The chemical problem at this site is how to cover a long, greasy surface that has charged edges. The target, a putative transcriptional regulator from Bacteroidota, presents helices rich in phenylalanine, leucine and isoleucine, bordered by glutamates, arginines and lysines. Here a 68-residue, three-helix minibinder has to deal with both kinds of chemistry.

Target sequence: MSQAELTPAEEGIMKHLWKLRRAYMKELLDDLPEPRPAKTTVATLLRRMVDKDLVGYETHGNSRQYFPKISKEAYFGRRIRGMVNQFFGGSSFEFASFLTGQAELSREELEELQRMIKDQIAETK

Starting binder: SSPEVLAEVARIIERIANGEMDDADPETKRRYARLLAKLRRKVAEAGDGPLHQAAAEMLDIAILYLRN

Backbone model:
């Protein structure tokens, strides 16, 4: 049960591992957007993520195949739950109430958000 | 304010926190991200106290997840 968190740079690499499921370094580098970080930079980030127990690897011949040890859903779910517990008494309702009360939404903004919700409901039936 | 917006935001956060968002289709996730992004901007305008910072961070995390 890891409480480790990814840095923004590490999250940038991890999203590609979640997409690829398993990747050798070349496959991972090929999936990164331009401009690509240097191979040594990616290797350092992977090492940090392995040290955090968020990434694992298997060795095949002389190459490591990397994979995430936690699903995207589990990672983000754990982070969100932790913050709700820490700052909003474990209540997502209290969080939502804070947002809508503190945001000082105008009538026009509220109506726009309500239309977005109504449109989403209509499309999902 | 609006009970519908409040309820929908709470439901989105609970689904993410419980790992239940993996069943949502990509278009639904994009709509949720757009809703949360509007609220993120409003929180940034409202203040910078500890709860505002926590809310902004939670929204950034949730939006990142929904868009990826």
């Amino acid at each position: 049960m890891s409480q480790a968190e990814l840095t923004p740079a590490e999250e940038g690499i991890m999203k590609h591992l979640w997409k690829l499921r398993r990747a050798y370094m070349k496959e991972l580098l090929d999936d990164l957007p331009e401009p690509r970080p240097a191979k040594t930079t990616v290797a350092t980030l992977l090492r940090r993520m392995v040290d955090k127990d968020l990434v694992g690897y298997e060795t095949h011949g002389n190459s490591r195949q990397y994979f995430p040890k936690i699903s995207k859903e589990a990672y983000f779910g754990r982070r969100i739950r932790g913050m709700v517990n820490q700052f909003f008494g474990g209540s997502s309702f209290e969080f939502a109430s804070f947002l809508t009360g503190q945001a000082e939404l105008s009538r026009e903004e509220l109506e726009e958000l309500q239309r977005m919700i109504k449109d989403q409901i209509a499309e999902t039936k | 304010s609006s009970p519908e917006v409040l309820a929908e935001v709470a439901r989105i956060i609970e689904r993410i926190a419980n790992g239940e968002m993996d069943d949502a289709d990509p278009e639904t996730k994009r709509r949720y991200a757009r809703l949360l992004a509007k609220l993120r901007r409003k929180v940034a305008e409202a203040g910078d106290g500890p709860l505002h910072q926590a809310a902004a961070e939670m929204l950034d995390i949730a939006i990142l997840y929904l868009r990826n």

Every structure and binding effect below is a computer prediction, not a measurement. Each mutant is compared with the parent sequence, meaning the best design up to that point.

## Mutant 1: position 18

With N to Y at position 18, in helix 1, the binder's predicted hold on the target is about unchanged. The asparagine hydrogen bonds to target R81, whereas the tyrosine leans against it. Binder A17 gains a backbone hydrogen bond to R81, while binder E14 loses its polar links to target R81 and S92. These changes may roughly cancel, and the swap is not kept.

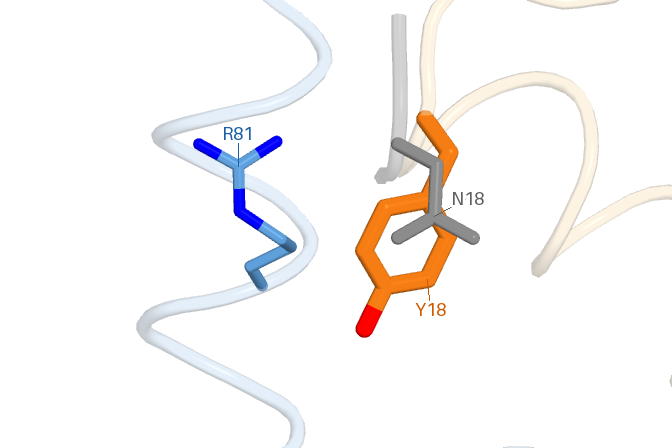
N to Y at position 18 beside target R81, with the old side chain gray, the new one orange and target residues blue. Throughout, dashed lines are the polar contacts of just the one model drawn; the text counts only contacts that most of the models share.

## Mutant 2: position 59

Swapping L to A at position 59, in helix 3, is predicted to be neutral for binding. The leucine rests against target F95 and L99, while alanine only grazes F95. Binder L39 and V43 now reach L99, which may make up for the missing bulk. The parent sequence stays as it is.

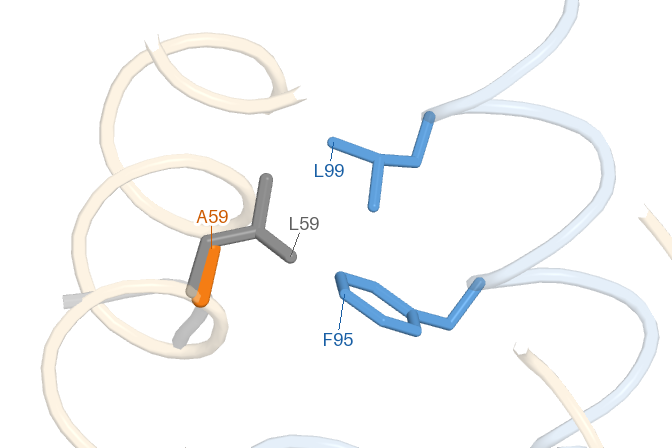
L to A at position 59, with target F95 and L99.

## Mutant 3: position 22

D to K at position 22, in the loop after helix 1, is modelled as affinity-enhancing. Both side chains lie against target E73. No salt bridge appears, but replacing a negative charge with a positive one beside a glutamate plausibly improves the local electrostatics. Binder A10 also gains contact with target S92, while binder I16 leaves target I80. K22 joins the parent sequence.

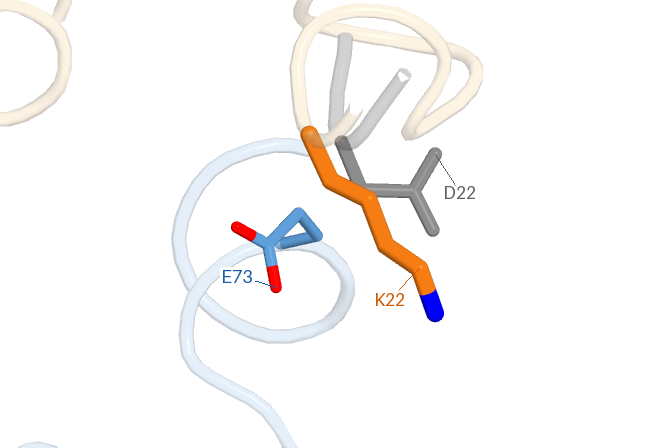
D to K at position 22, next to target E73.

## Mutant 4: position 10

For A to S at position 10, in helix 1, the prediction flags no real change in affinity. Alanine touches target S92 and F93, and serine instead hydrogen bonds to the F93 backbone. That bond may only repay the cost of taking a hydroxyl out of water, and binder S2 also loses its hydrogen bond to target Q114. A10 stays.

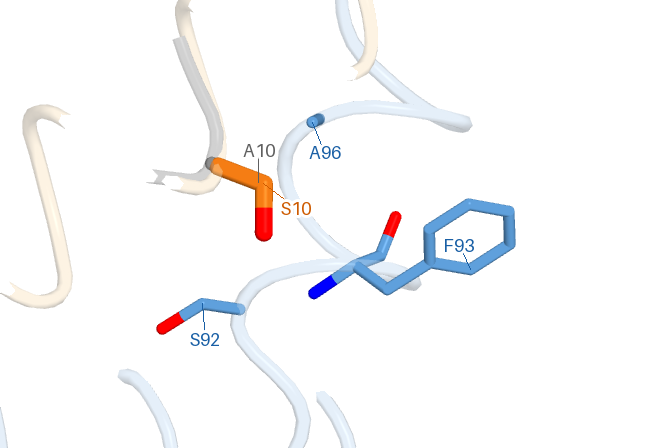
A to S at position 10, with target S92, F93 and A96.

## Mutant 5: positions 9 and 14

With V to N at position 9 and E to S at position 14, the predicted hold loosens sharply. In helix 1, V9 sits against target A96, but asparagine only brushes target T100. E14 hydrogen bonds to target S92, which the shorter serine hardly reaches. A polar amide on a nonpolar face and a lost hydrogen bond could each be costly, and this pair cannot separate them. Both swaps are dropped.

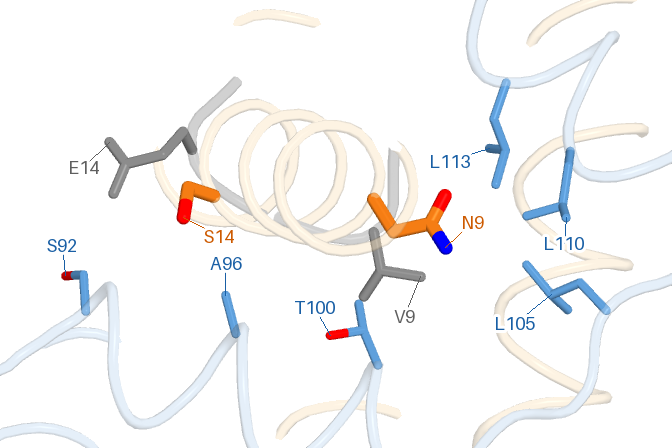
V to N at position 9 and E to S at position 14 near target S92, A96 and T100, with the old binder laid onto the new pose.

## Mutant 6: position 51

Applied to this binder, L to K at position 51 is predicted to be neutral. Early in helix 3, the leucine meets target F87, F88 and F98. Lysine keeps F88 and F98, probably because its hydrocarbon stem can lie along the rings while its charge stays in water. The parent sequence retains leucine.

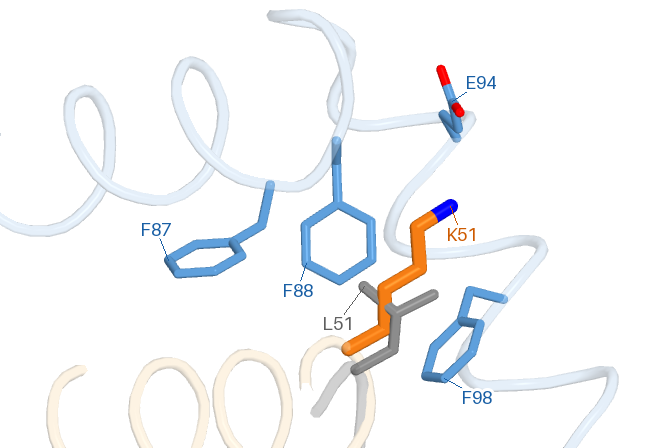
L to K at position 51, with target F87, F88, E94 and F98.

## Mutant 7: positions 6 and 35

L to M at position 6 plus L to Y at position 35 is computed to be affinity-neutral. In helix 1, methionine keeps the contacts with target F93, A96 and S97 and adds T100. In helix 2, tyrosine covers target L113 and I117 just as leucine does. The new side chains seem to do much the same job as the old, and neither is carried forward.

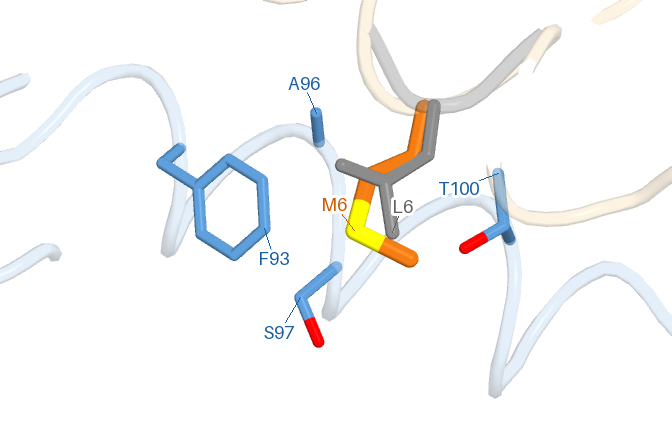
L to M at position 6, with target F93, A96, S97 and T100.

## Mutant 8: position 61

I to V at position 61, in helix 3, is flagged as making little difference to predicted affinity. Valine still touches target F76, R79 and I80, and picks up M83. Both residues are branched and nonpolar, so this spot apparently tolerates one carbon fewer. I61 remains.

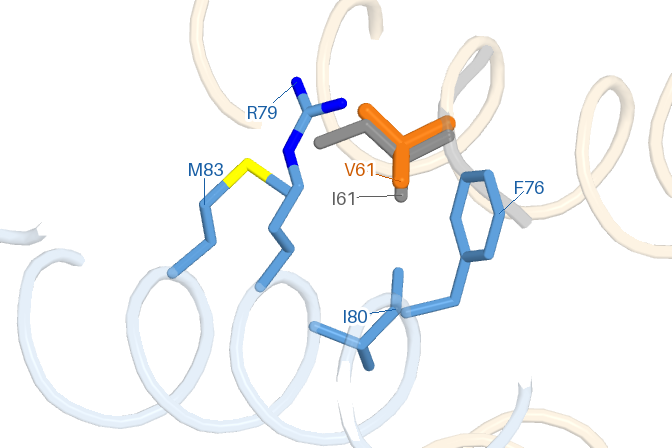
I to V at position 61, among target F76, R79, I80 and M83.

## Mutant 9: position 64

With L to R at position 64, late in helix 3, the modelled hold tightens. Leucine lies on target F76, and arginine gives that up for a salt bridge with target E11. It also comes close to the like charge of target R79, but binder E57 now pairs with R79, which may soften the repulsion. Elsewhere, binder Y32 gains a hydrogen bond to target Q120. Charge pairing seems worth more at this edge than the nonpolar contact, and R64 is kept.

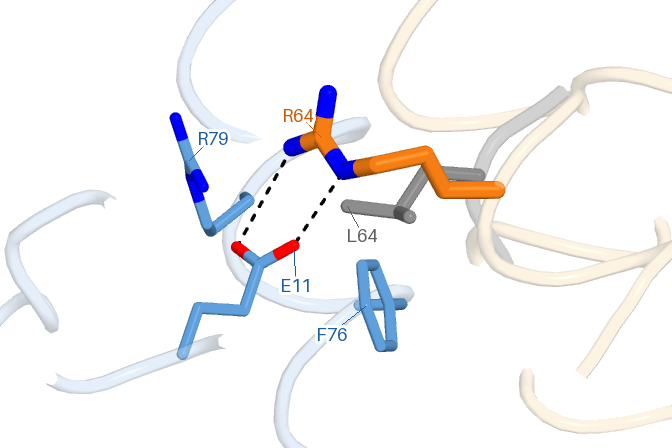
L to R at position 64, with target E11, F76 and R79.

## Mutant 10: position 1

S to Y at position 1, the binder's N-terminus, is predicted to be detrimental to binding. Serine has no lasting partner in this parent sequence, while tyrosine lies against target T100, A103 and L105 and hydrogen bonds to the backbone of A103 and L105. Binder Y65, however, loses its hydrogen bond to target E73. The contacts do not readily explain the net loss, and the swap is dropped.

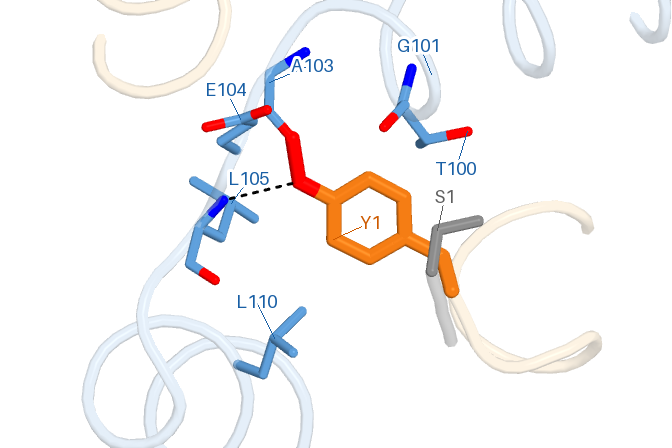
S to Y at position 1, near target T100, A103 and L105.

## Mutant 11: positions 38 and 59

K to I at position 38 with L to A at position 59 is modelled as affinity-enhancing. In helix 2, K38 forms a salt bridge with target E112. Isoleucine instead settles on target L113, and binder R34 takes over the bridge, so a nonpolar contact is added while E112 keeps a partner. A59 again gives up target L99 and only skims F95.

Since the position 59 swap is neutral alone, I38 is the likelier source of the gain, although that test uses an earlier parent sequence. Both swaps are carried forward.

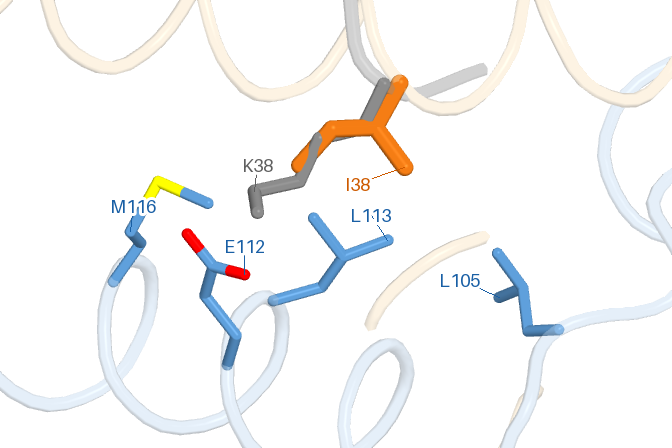
K to I at position 38, with target L105, E112, L113 and M116.

## Mutant 12: positions 9 and 28

For V to M at position 9 with T to L at position 28, the prediction flags a large affinity loss. Valine now touches target F95 and A96, and methionine trades F95 for L99. Binder I38 and L39 both come off target L113. Position 28, in helix 2, makes only glancing contact with target Q120 either way. The longer methionine may be wedging the surfaces apart, but an effect of L28 cannot be excluded. Neither swap is kept.

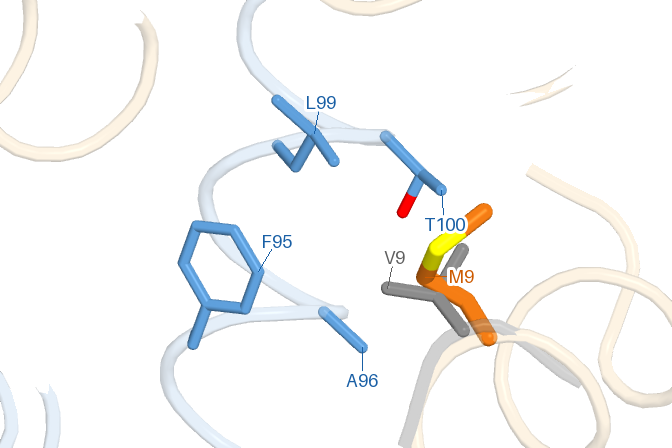
V to M at position 9, with target F95, A96, L99 and T100.

## Mutant 13: positions 51 and 65

With L to Y at position 51 and Y to M at position 65, at opposite ends of helix 3, the predicted hold becomes much looser. Y51 meets the same target phenylalanines as leucine. Y65 spans target K72, E73 and F76 and hydrogen bonds to E73, whereas methionine keeps only F76. Binder I38 and L39 also lose target L113. Losing the ring and hydroxyl at 65 is a plausible cause, though crowding at 51 could contribute. The parent sequence stands.

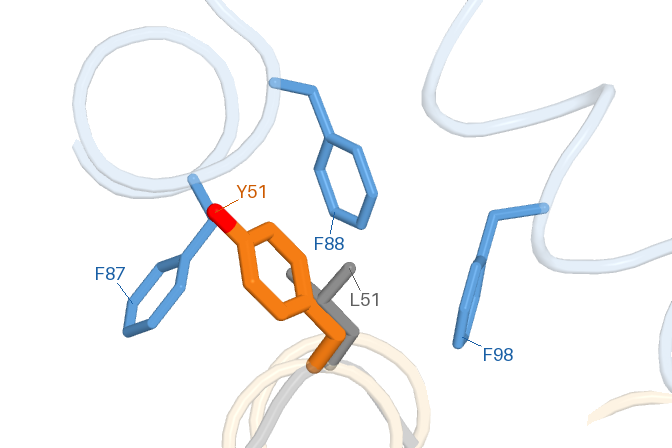
L to Y at position 51, against target F87, F88 and F98.

## Mutant 14: position 38

I to A at position 38 is expected to be detrimental to binding. Alanine touches target E109 but no longer reaches L113, and binder V5 and V9 lose target I117 and F95, respectively. Taken with the lysine comparison, this suggests that the spot in helix 2 needs a nonpolar side chain large enough to meet L113. I38 stays.

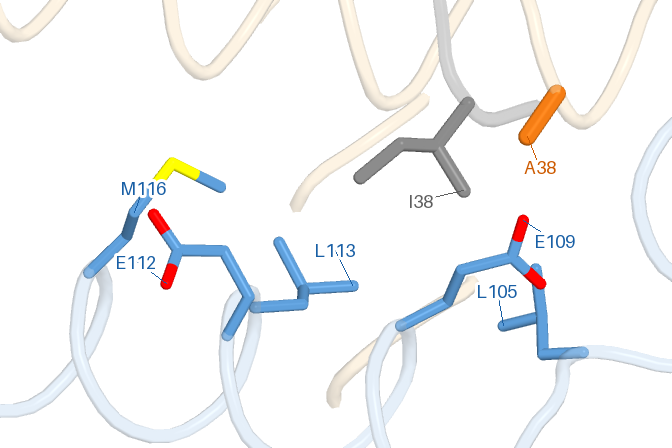
I to A at position 38, with target E109, E112 and L113.

## Mutant 15: positions 6 and 40

L to F at position 6 with R to K at position 40 is computed to be affinity-neutral. Phenylalanine covers target F93, A96 and S97, as leucine does. In helix 2, R40 hardly reaches target L99 and lysine has no consistent contact, so little seems at stake there. Position 6 appears to accept several large nonpolar residues. Neither swap is adopted.

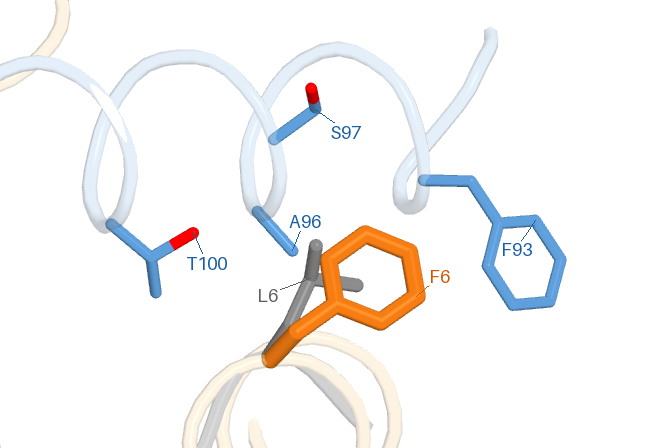
L to F at position 6, with target F93, A96, S97 and T100.

## Mutant 16: positions 4 and 64

E to Y at position 4 with R to M at position 64 is flagged for a loss of predicted affinity. Position 4, in helix 1, is only in faint contact with the target, near I117, with either residue. M64 gives up the salt bridge to target E11 and returns to F76, much like the original leucine. That fits a preference for charge pairing at 64, although Y4 is not tested alone. Both swaps are dropped.

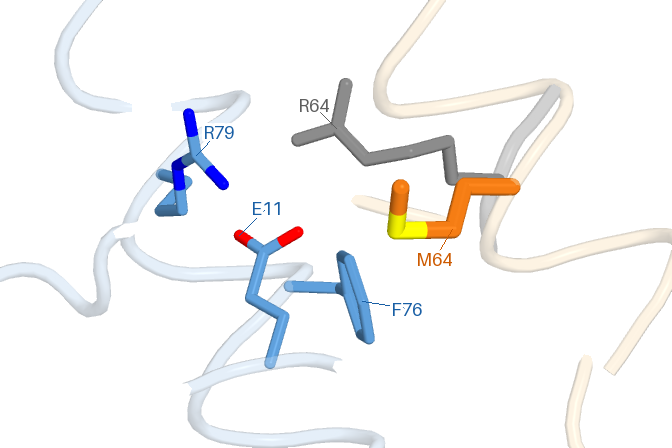
R to M at position 64, with target E11, F76 and R79.

## Mutant 17: position 51

With L to K at position 51, now on the updated parent sequence, the modelled hold is essentially unchanged. Lysine again lets go of target F87 and keeps F88 and F98. The repeat supports the idea that a flexible hydrocarbon stem is enough here, but leucine stays.

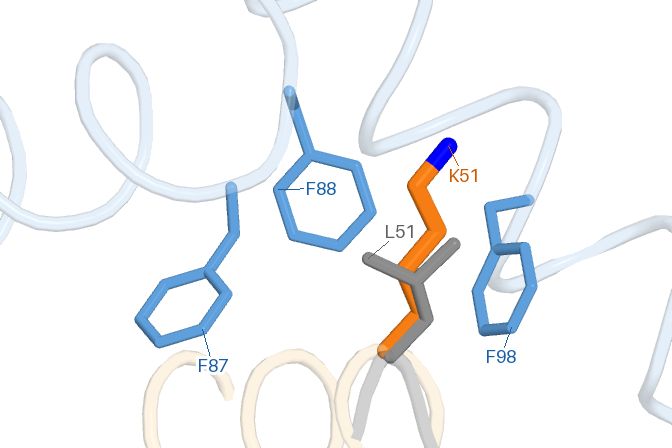
L to K at position 51, beside target F87, F88 and F98.

## Mutant 18: position 58

M to I at position 58, in the middle of helix 3, is predicted to be beneficial for binding. Both residues nestle among target M83, V84, F88 and F95, so the direct contacts do not explain the gain. The stiffer, branched isoleucine may fit more snugly or lose less freedom on burial. Binder I16 also regains target I80, while binder I13 leaves target S92. I58 enters the parent sequence.

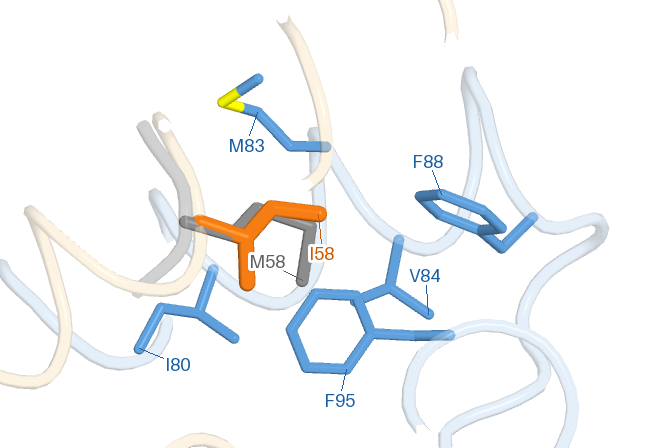
M to I at position 58, among target I80, M83, V84, F88 and F95.

## Mutant 19: positions 17 and 52

A to E at position 17 with H to F at position 52 is modelled as affinity-neutral. In helix 1, glutamate adds target I80 to alanine's contact with R81 but forms no salt bridge, and binder E14 and N18 lose their polar links to R81. In helix 3, phenylalanine stays against target F98 and Q102 without histidine's hydrogen bond to Q102. Added packing may balance the lost polar bonds, and neither swap is kept.

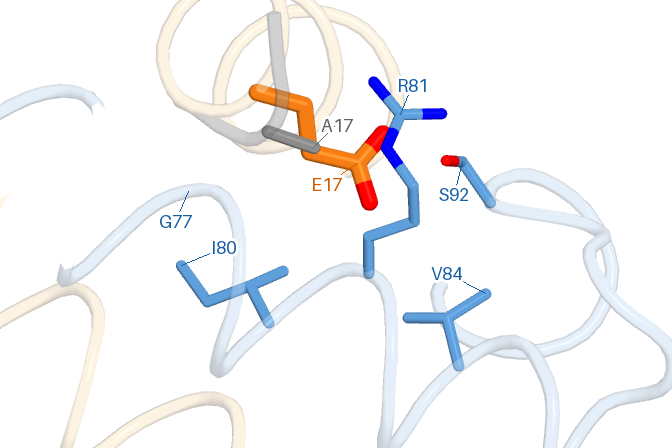
A to E at position 17, with target I80, R81 and S92.

## The resulting design

The best design overall carries D to K at position 22, K to I at 38, M to I at 58, L to A at 59 and L to R at 64. It is predicted to bind far better than the starting binder.

Its sequence: SSPEVLAEVARIIERIANGEMKDADPETKRRYARLLAILRRKVAEAGDGPLHQAAAEIADIAIRYLRN

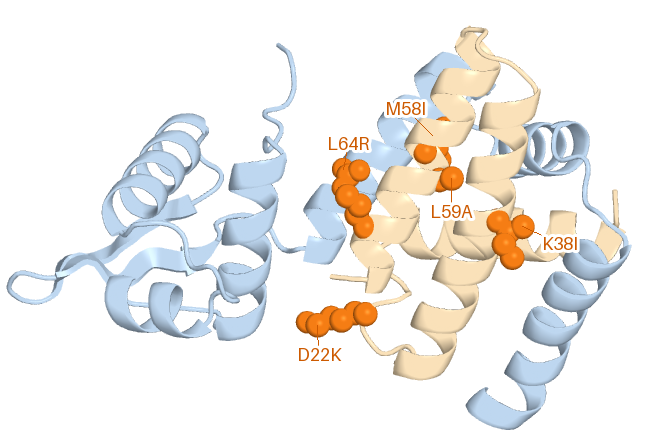
The whole final complex, with the target pale blue, the binder pale orange and the side chains that differ from the start as orange spheres.

## What this target wants

The predictions favor a nonpolar center built from medium-sized, branched side chains. Binder I58 sits among target M83, V84, F88 and F95, binder I38 meets target L113, and binder V9 lies on target F95 and A96. Other positions around this center are more forgiving: 6 takes L, M or F, 51 takes L or K, 59 takes L or A, and 61 takes I or V.

At the edges, the predictions favor positive charge facing the target's glutamates, with binder K22 near E73, R64 paired with E11 and R34 with E112. The best design also keeps binder Y65 across target K72, E73 and F76, and binder E14 linked to target R81 and S92.

The single swaps argue against shrinking position 38 to alanine or putting tyrosine at the N-terminus. With less certainty, because the swaps come in pairs, the predictions also disfavor a polar or longer residue at 9, shortening E14, removing the charge at 64, and replacing Y65 while enlarging 51.